The target is recombination protein RecR from Bacterioplanes sanyensis.

Target sequence: MSKTSALSQLRQQLQRLPGVGENAAARWAQWLLVNRQGQALAEALKLALSLEPCSQCQRLAVGDDCPACADVADAVRVAVVVNEDQADRLLASGYPGYCFICHGRLSPTSGVGPAELGLAKLQQGPWQRVDAFFGDDVEDKATVLFLRQCFKGQAEVYHVTEEDGWRN

Starting minibinder: MSEKKRMRKLILLIFIAWLAFWIYGDPGIAKNYDEKMEEFLNGDPEKAVQEMYDELPEELQELVDEYEDRLEEEFR

Modelled complex:
Amino acid sequence: MSKTSALSQLRQQLQRLPGVGENAAARWAQWLLVNRQGQALAEALKLALSLEPCSQCQRLAVGDDCPACADVADAVRVAVVVNEDQADRLLASGYPGYCFICHGRLSPTSGVGPAELGLAKLQQGPWQRVDAFFGDDVEDKATVLFLRQCFKGQAEVYHVTEEDGWRN
Amino acid sequence: MSEKKRMRKLILLIFIAWLAFWIYGDPGIAKNYDEKMEEFLNGDPEKAVQEMYDELPEELQELVDEYEDRLEEEFR
């Protein structure tokens, strides 16, 4: 009786990646194993997985040593963003508050609720102003409405649809 | 009612219940969900959806309207 080989297991896991089919997974697995070309990738993945998301802003693979949370000019202001690229652009442009990264938006069809976005952690912060950087799709509007309900009586929630709209 | 139309209405009923539960935290609408699902399955699907829709605040009704338009476009 044969067991699933290491190559077969690698191919199966690669196929689970978004957009990766059976043929692509096979080519990637072969490339990674030939001449040990995948060694650096394996070490990078292991390191990233060993670090928890930041407990304050949810930036991935930084643990509690998140540099973006160290020197914040406005400690009661938070930008709520969909991904790390958006957080990076806001901080680079001089945003004075924290950036909280949801890694998504509310979506009933994808099964994404407040827990998946970490919104309980967000709600516990000392925020007086929340800049919600979401677009105009139904899921975006639903996420902003949820935030307004969460912070009712605690903070003002601004729906910011353009990256430089926080300067108003 | 066609099968496509019935599916769109079912998705709308679920979306309306989702909005009521998650966004407004209204236990009255969520508690009513089982009754409206029964009406949908064994009675009049359009009535079930309309009754839940009518209980929503206007701003959530606007979101449901926008979502319904998207569903009609996707099911063309």

All structures and binding effects here are computed, and it would take experiments to confirm them.

The first mutant is L63A. In the starting design, L63 sits in the binder's fourth helix and rests against V138, K141 and A142 of the target. The mutant underperforms the start in silico, and the model cannot place it on RecR with confidence. With no reliable contacts to inspect, the likeliest explanation is that alanine's methyl group is too short to cover the surface leucine covered.

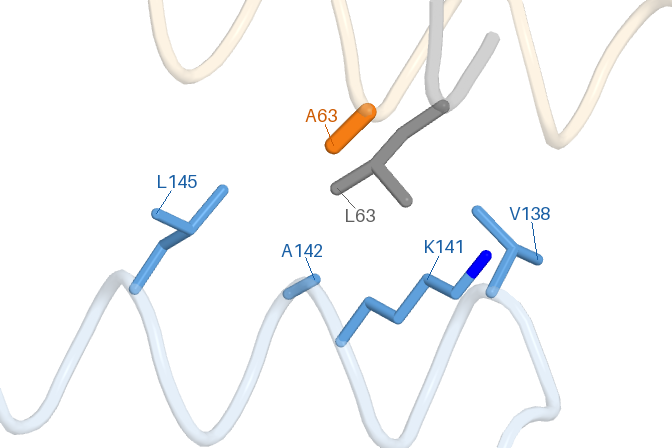
L63A near target V138, K141, A142 and L145, with the old side chain in gray, the new one in orange and the target's residues in blue. Each close-up shows one of several predicted models, with close polar atoms joined by dashes; only those that persist from model to model count as bonds in the text.

L63K replaces the same leucine, the one lying against target V138, K141 and A142, with a long, positively charged residue. Predicted binding is weaker than for the start, and the pose is uncertain. Length alone is evidently not enough. Lysine would bring a charge to a largely nonpolar contact, right beside the target's own positive K141.

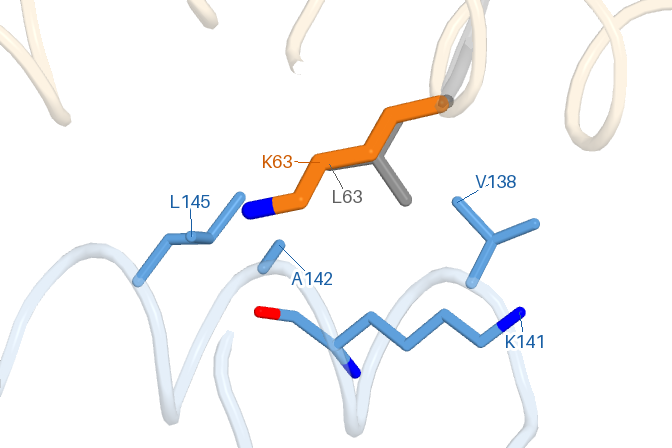
L63K laid onto the earlier design's pose, with target V138, K141, A142 and L145.

Over in the first helix, I23E changes an isoleucine that touches target A142, L145 and F146. This mutant scores below the start and has no dependable binding mode. All of those partners are hydrophobic, so a glutamate would probably give up water without finding anything to satisfy its charge.

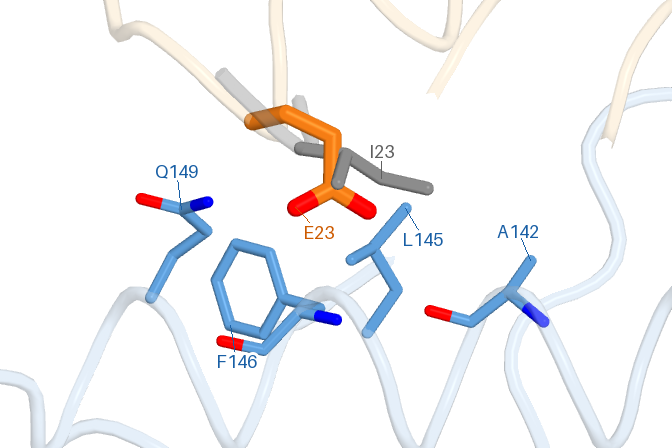
I23E with target A142, L145, F146 and Q149.

M37L is a conservative swap in the binder's second helix, where methionine has no consistent contact with RecR. Predicted binding is essentially unchanged. Leucine stays clear of the target too, and the binder seems to accept either hydrophobic residue here. The swap is not kept.

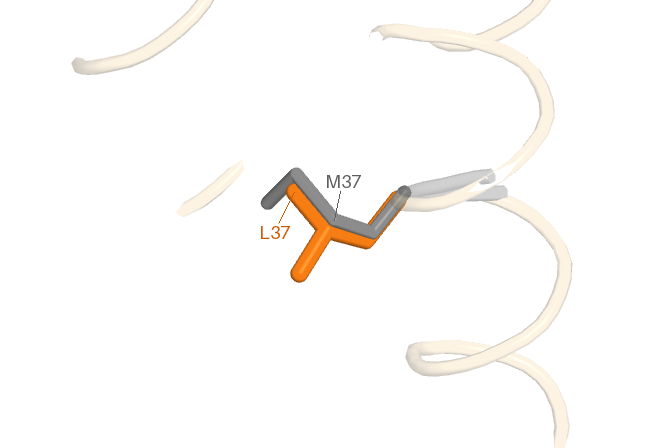
M37L, with no target residue near enough to draw.

The next mutant combines L19V and R70G. L19, in the first helix, only grazes target A142, while R70, in the fourth, forms a salt bridge with target E139. The result is expected to be a weaker binder than the start, and its placement is unreliable. Glycine cannot form the salt bridge and tends to destabilize helices, and valine has less reach than leucine. Either swap could be responsible, or both.

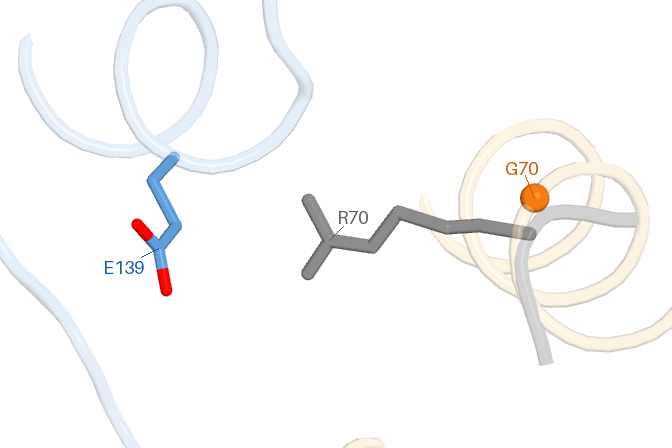
R70G, one of the mutant's two swaps, with target E139.

R70Q changes only the arginine that pairs with target E139. It scores below the starting design, again without a trustworthy pose. Glutamine is polar and comfortable in a helix, but it is shorter and neutral. That suggests this position needs a positive charge that can reach E139.

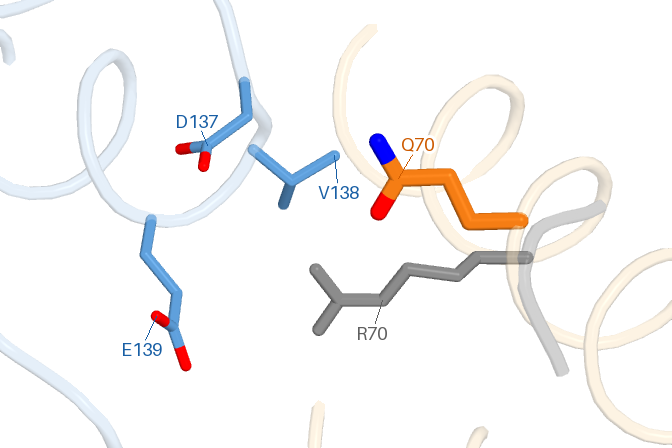
R70Q with target D137, V138 and E139.

L19E puts an acid in place of the leucine that brushes target A142. In silico it underperforms the start, which remains the running best. No convincing complex emerges. Although L19 makes little direct contact, it lies among the binder's hydrophobic interface residues, where a carboxylate may be poorly solvated.

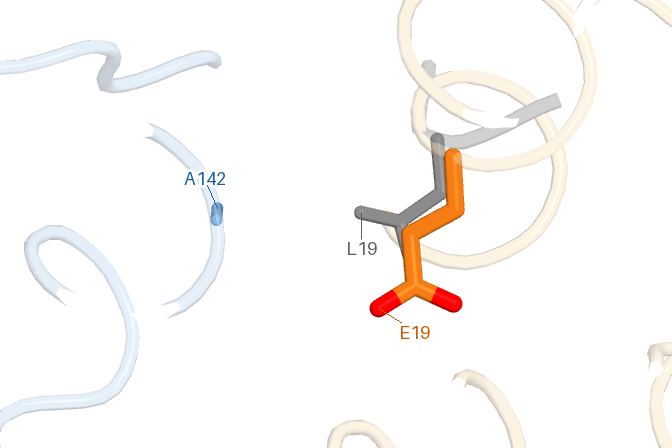
L19E with target A142.

I11K swaps a first-helix isoleucine that has no steady partner on the target. Predicted binding is stronger, and this mutant becomes the running best. K11 has no steady partner either, but nearby contacts shift: binder W22 picks up target F146, while binder W18 lets go of S107 and binder I23 of A142. These changes do not clearly explain the gain. Lysine may simply suit an exposed helical position better than isoleucine does.

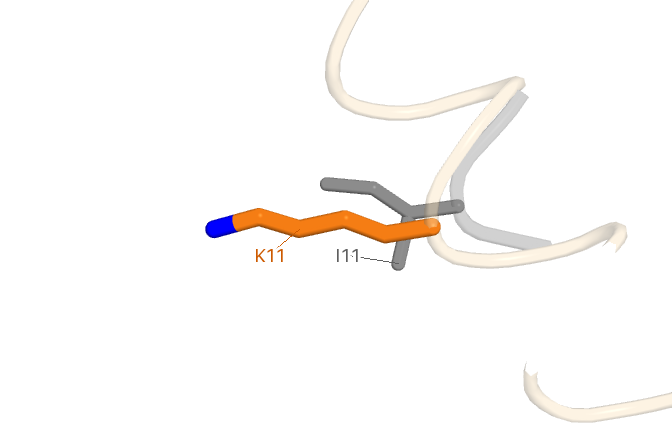
I11K, with no target residue within drawing range.

With K11 carried forward, I23S shrinks the isoleucine that now touches target L145 and F146. The mutant scores far below the running best, and the model finds no firm placement for it. Serine is small and polar, so it would leave those side chains poorly covered. Together with I23E, this points to a need for hydrophobic bulk at position 23, since an uncharged polar residue does not serve either.

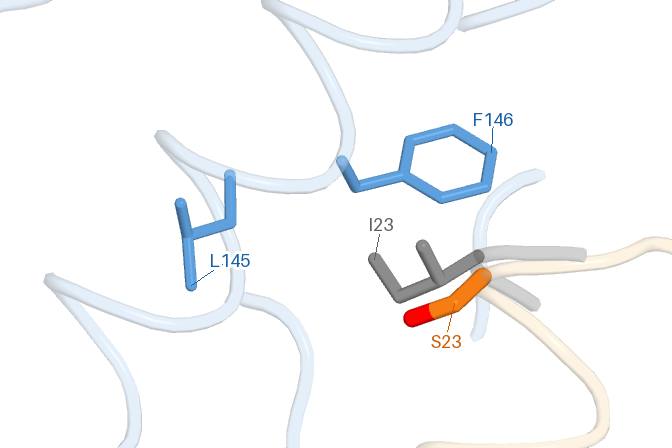
I23S with target L145 and F146.

E66N alters a fourth-helix glutamate that lies against target V138 and makes a salt bridge to target K141. The mutant is expected to bind more weakly than the running best. N66 only skims those residues, the salt bridge is gone, and binder W22 loses its contact with F146. Asparagine is both shorter and neutral, which probably costs packing as well as electrostatic attraction.

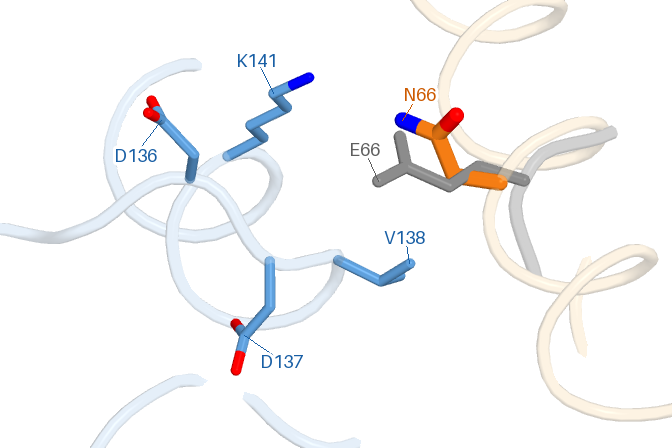
E66N with target D136, D137, V138 and K141.

One position along, Y67I replaces a tyrosine that leans on target V138. Predicted binding is much weaker, and the pose is too uncertain to read contacts from. Isoleucine is hydrophobic, but it is short and branches close to the backbone. The particular shape and reach of tyrosine may be what counts here.

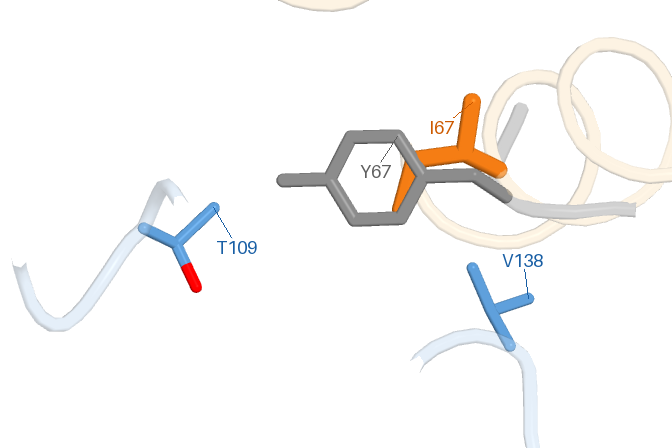
Y67I with target T109 and V138.

L63E returns to the leucine seated against target V138, K141 and A142, this time with a negative charge. It underperforms the running best in silico by a wide margin and yields no reliable complex. A glutamate could in principle pair with K141, but it would also sit against nonpolar V138 and A142. With alanine, lysine and glutamate all falling short, the simplest reading is that position 63 needs a sizeable hydrophobic side chain.

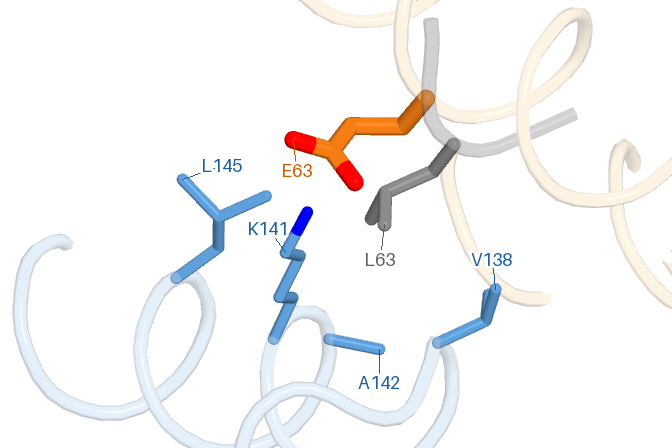
L63E with target V138, K141, A142 and L145.

W18R exchanges a first-helix tryptophan, whose contact in the running best is target P108, for arginine. The mutant scores far above the running best and takes its place. R18 still lies against P108 and now also hydrogen bonds to its backbone. Elsewhere, binder L19 gains P108, Y24 gains Q149 and Y67 gains T109, while W22 loses F146 and E66 loses its packing against V138.

Arginine probably suits this spot because it does two jobs. Its aliphatic stem can rest on the proline while its guanidinium group donates a hydrogen bond to the backbone carbonyl. The other contact changes suggest that the binder also settles a little differently, so the hydrogen bond may be only part of the benefit.

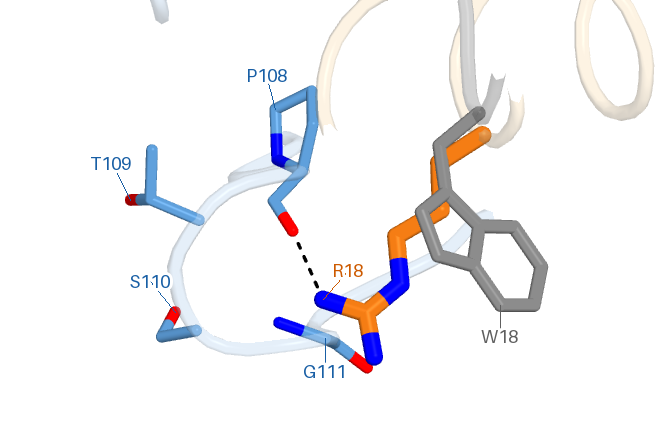
W18R with target P108, T109, S110 and G111.

On the design now carrying K11 and R18, E55Q neutralizes a third-helix glutamate that makes no lasting contact with RecR. It scores about level with the running best and is not carried forward. Q55 also stays off the target, so the charge at this position appears to matter little.

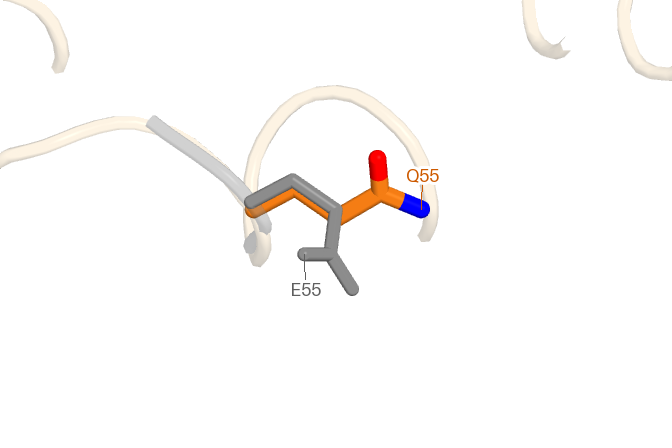
E55Q, with no target residue close enough to show.

F15H and I23T come together, both in the first helix. F15 touches target P108 and V138, and I23 at this stage touches L145, F146 and Q149. This mutant is expected to be a much weaker binder than the running best. H15 keeps P108 but loses V138, T23 keeps L145 and F146 but loses Q149, and binder L19 comes away from P108. Both new residues are smaller and more polar, which plausibly thins the hydrophobic contact. That fits the earlier swaps at position 23, but the share due to F15H cannot be separated out.

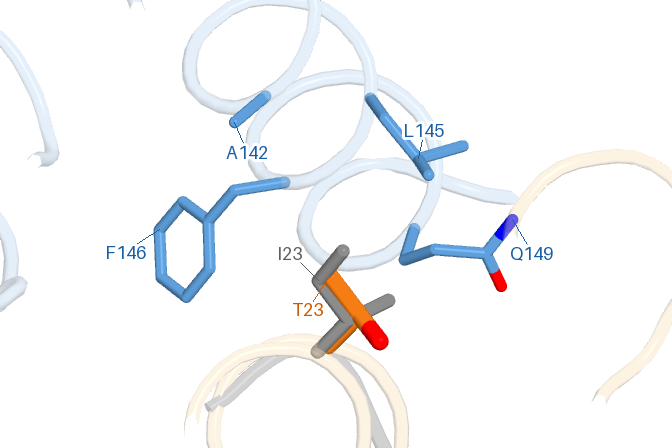
I23T, one of the mutant's two swaps, with target A142, L145, F146 and Q149.

Another pair, R18F and R70E, replaces the arginine that hydrogen bonds to the backbone of target P108 and the one that forms a salt bridge with target E139. Predicted binding is far weaker than for the running best. F18 touches L106 and P108 but cannot make the hydrogen bond, and E70 rests against V138 with no salt bridge. Binder K11 and I14 gain T109, L19 loses P108, and W22 trades L106 and S107 for F146.

The new packing apparently does not make up for the lost polar interactions, and E70 may also be repelled by E139. Neither swap is tested alone, though the result agrees with the earlier preference for arginine at both positions.

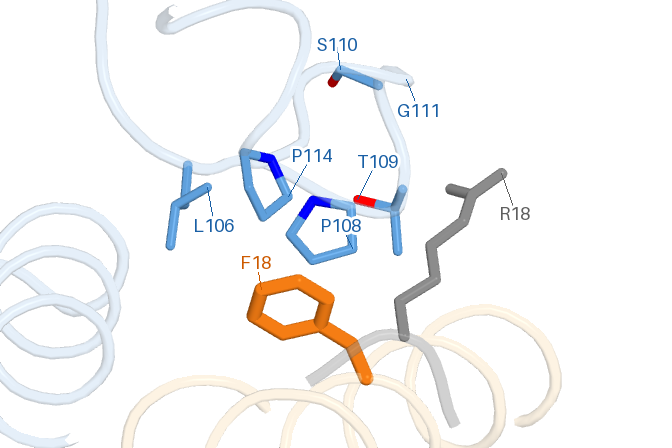
R18F, one of the mutant's two swaps, with target L106, P108, T109, S110, G111 and P114.

L19F with Y67W enlarges two interface residues: the leucine touching target P108 and the tyrosine touching target T109 and V138. In silico, the mutant badly underperforms the running best. F19 keeps P108 and adds A142, W67 keeps the partners tyrosine had, and binder W22 regains F146. The contacts do not account for the drop. The larger rings may crowd the interface or the binder's own helices, and there is no telling which swap matters more.

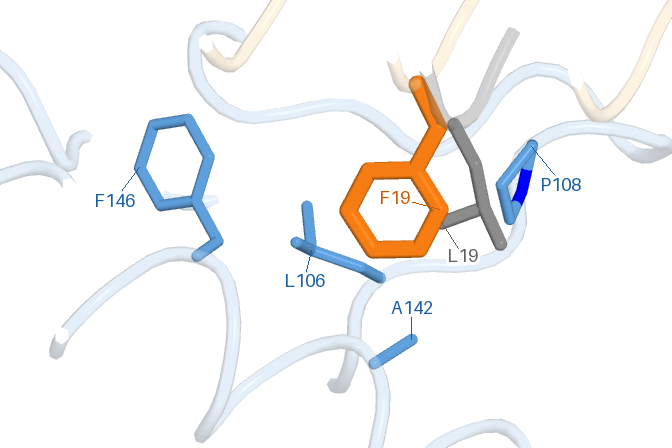
L19F, one of the mutant's two swaps, with target L106, P108, A142 and F146.

L13F and L56V change a leucine in the first helix and another in the loop before the fourth, neither of which has a stable contact with RecR. This mutant scores above the running best and replaces it. F13 and V56 remain off the target, but binder I14 now reaches T109 and binder L19 reaches A142. The effect is presumably indirect, perhaps through a change in how the binder's helices sit against each other, and it cannot be assigned to either swap alone.

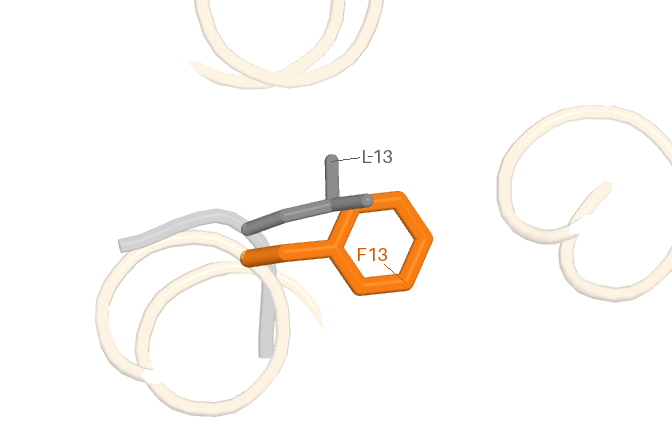
L13F, one of the mutant's two swaps, with no target residue near enough to draw.

That mutant is the best design overall. It carries I11K, L13F, W18R and L56V, its modelled interface is confident, and its predicted binding is much stronger than that of the start.

Final sequence: MSEKKRMRKLKLFIFIARLAFWIYGDPGIAKNYDEKMEEFLNGDPEKAVQEMYDEVPEELQELVDEYEDRLEEEFR

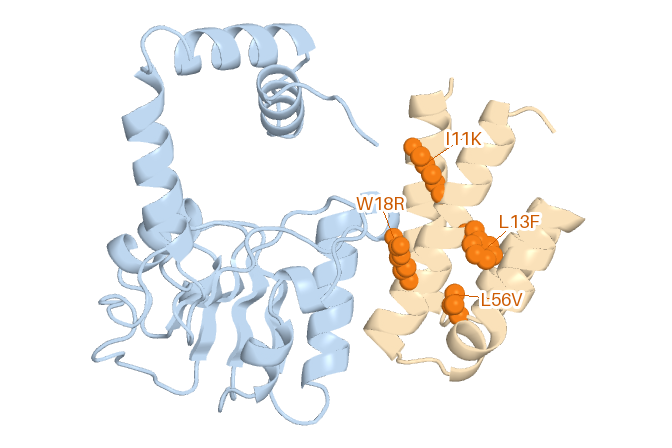
The whole final complex, with the target in pale blue, the binder in pale orange and the side chains that differ from the start as orange spheres.

For this site on RecR, the predictions favor a hydrophobic center with specific polar interactions around it, supplied by the binder's first and fourth helices. In the center, keep sizeable nonpolar residues: I23 against target L145, F146 and Q149, L63 against K141 and A142, and L19 against P108 and A142. Aromatic residues extend that surface, with F15 on target P108 and V138, Y67 on T109, and W22 across L106 to P108 and V112 to P114. W22 is never swapped and F15 only as part of a pair, so their requirements are less certain. Binder K11 and I14 add contacts with T109, Y24 with Q149, and E59 with L145.

Among the polar positions, the predictions favor arginine at 18 to hydrogen bond to the backbone of target P108, glutamate at 66 to pair with K141, and arginine at 70 to pair with E139. They argue against charges at 19, 23 or 63, small residues at 23 or 63, isoleucine at 67, and neutralizing either salt bridge. Extra bulk is no sure gain either, given the result of enlarging 19 and 67 together. Away from the main contacts, the swaps at 37 and 55 make little difference, while lysine at 11 and the F13 and V56 pair are favored for reasons that may be indirect.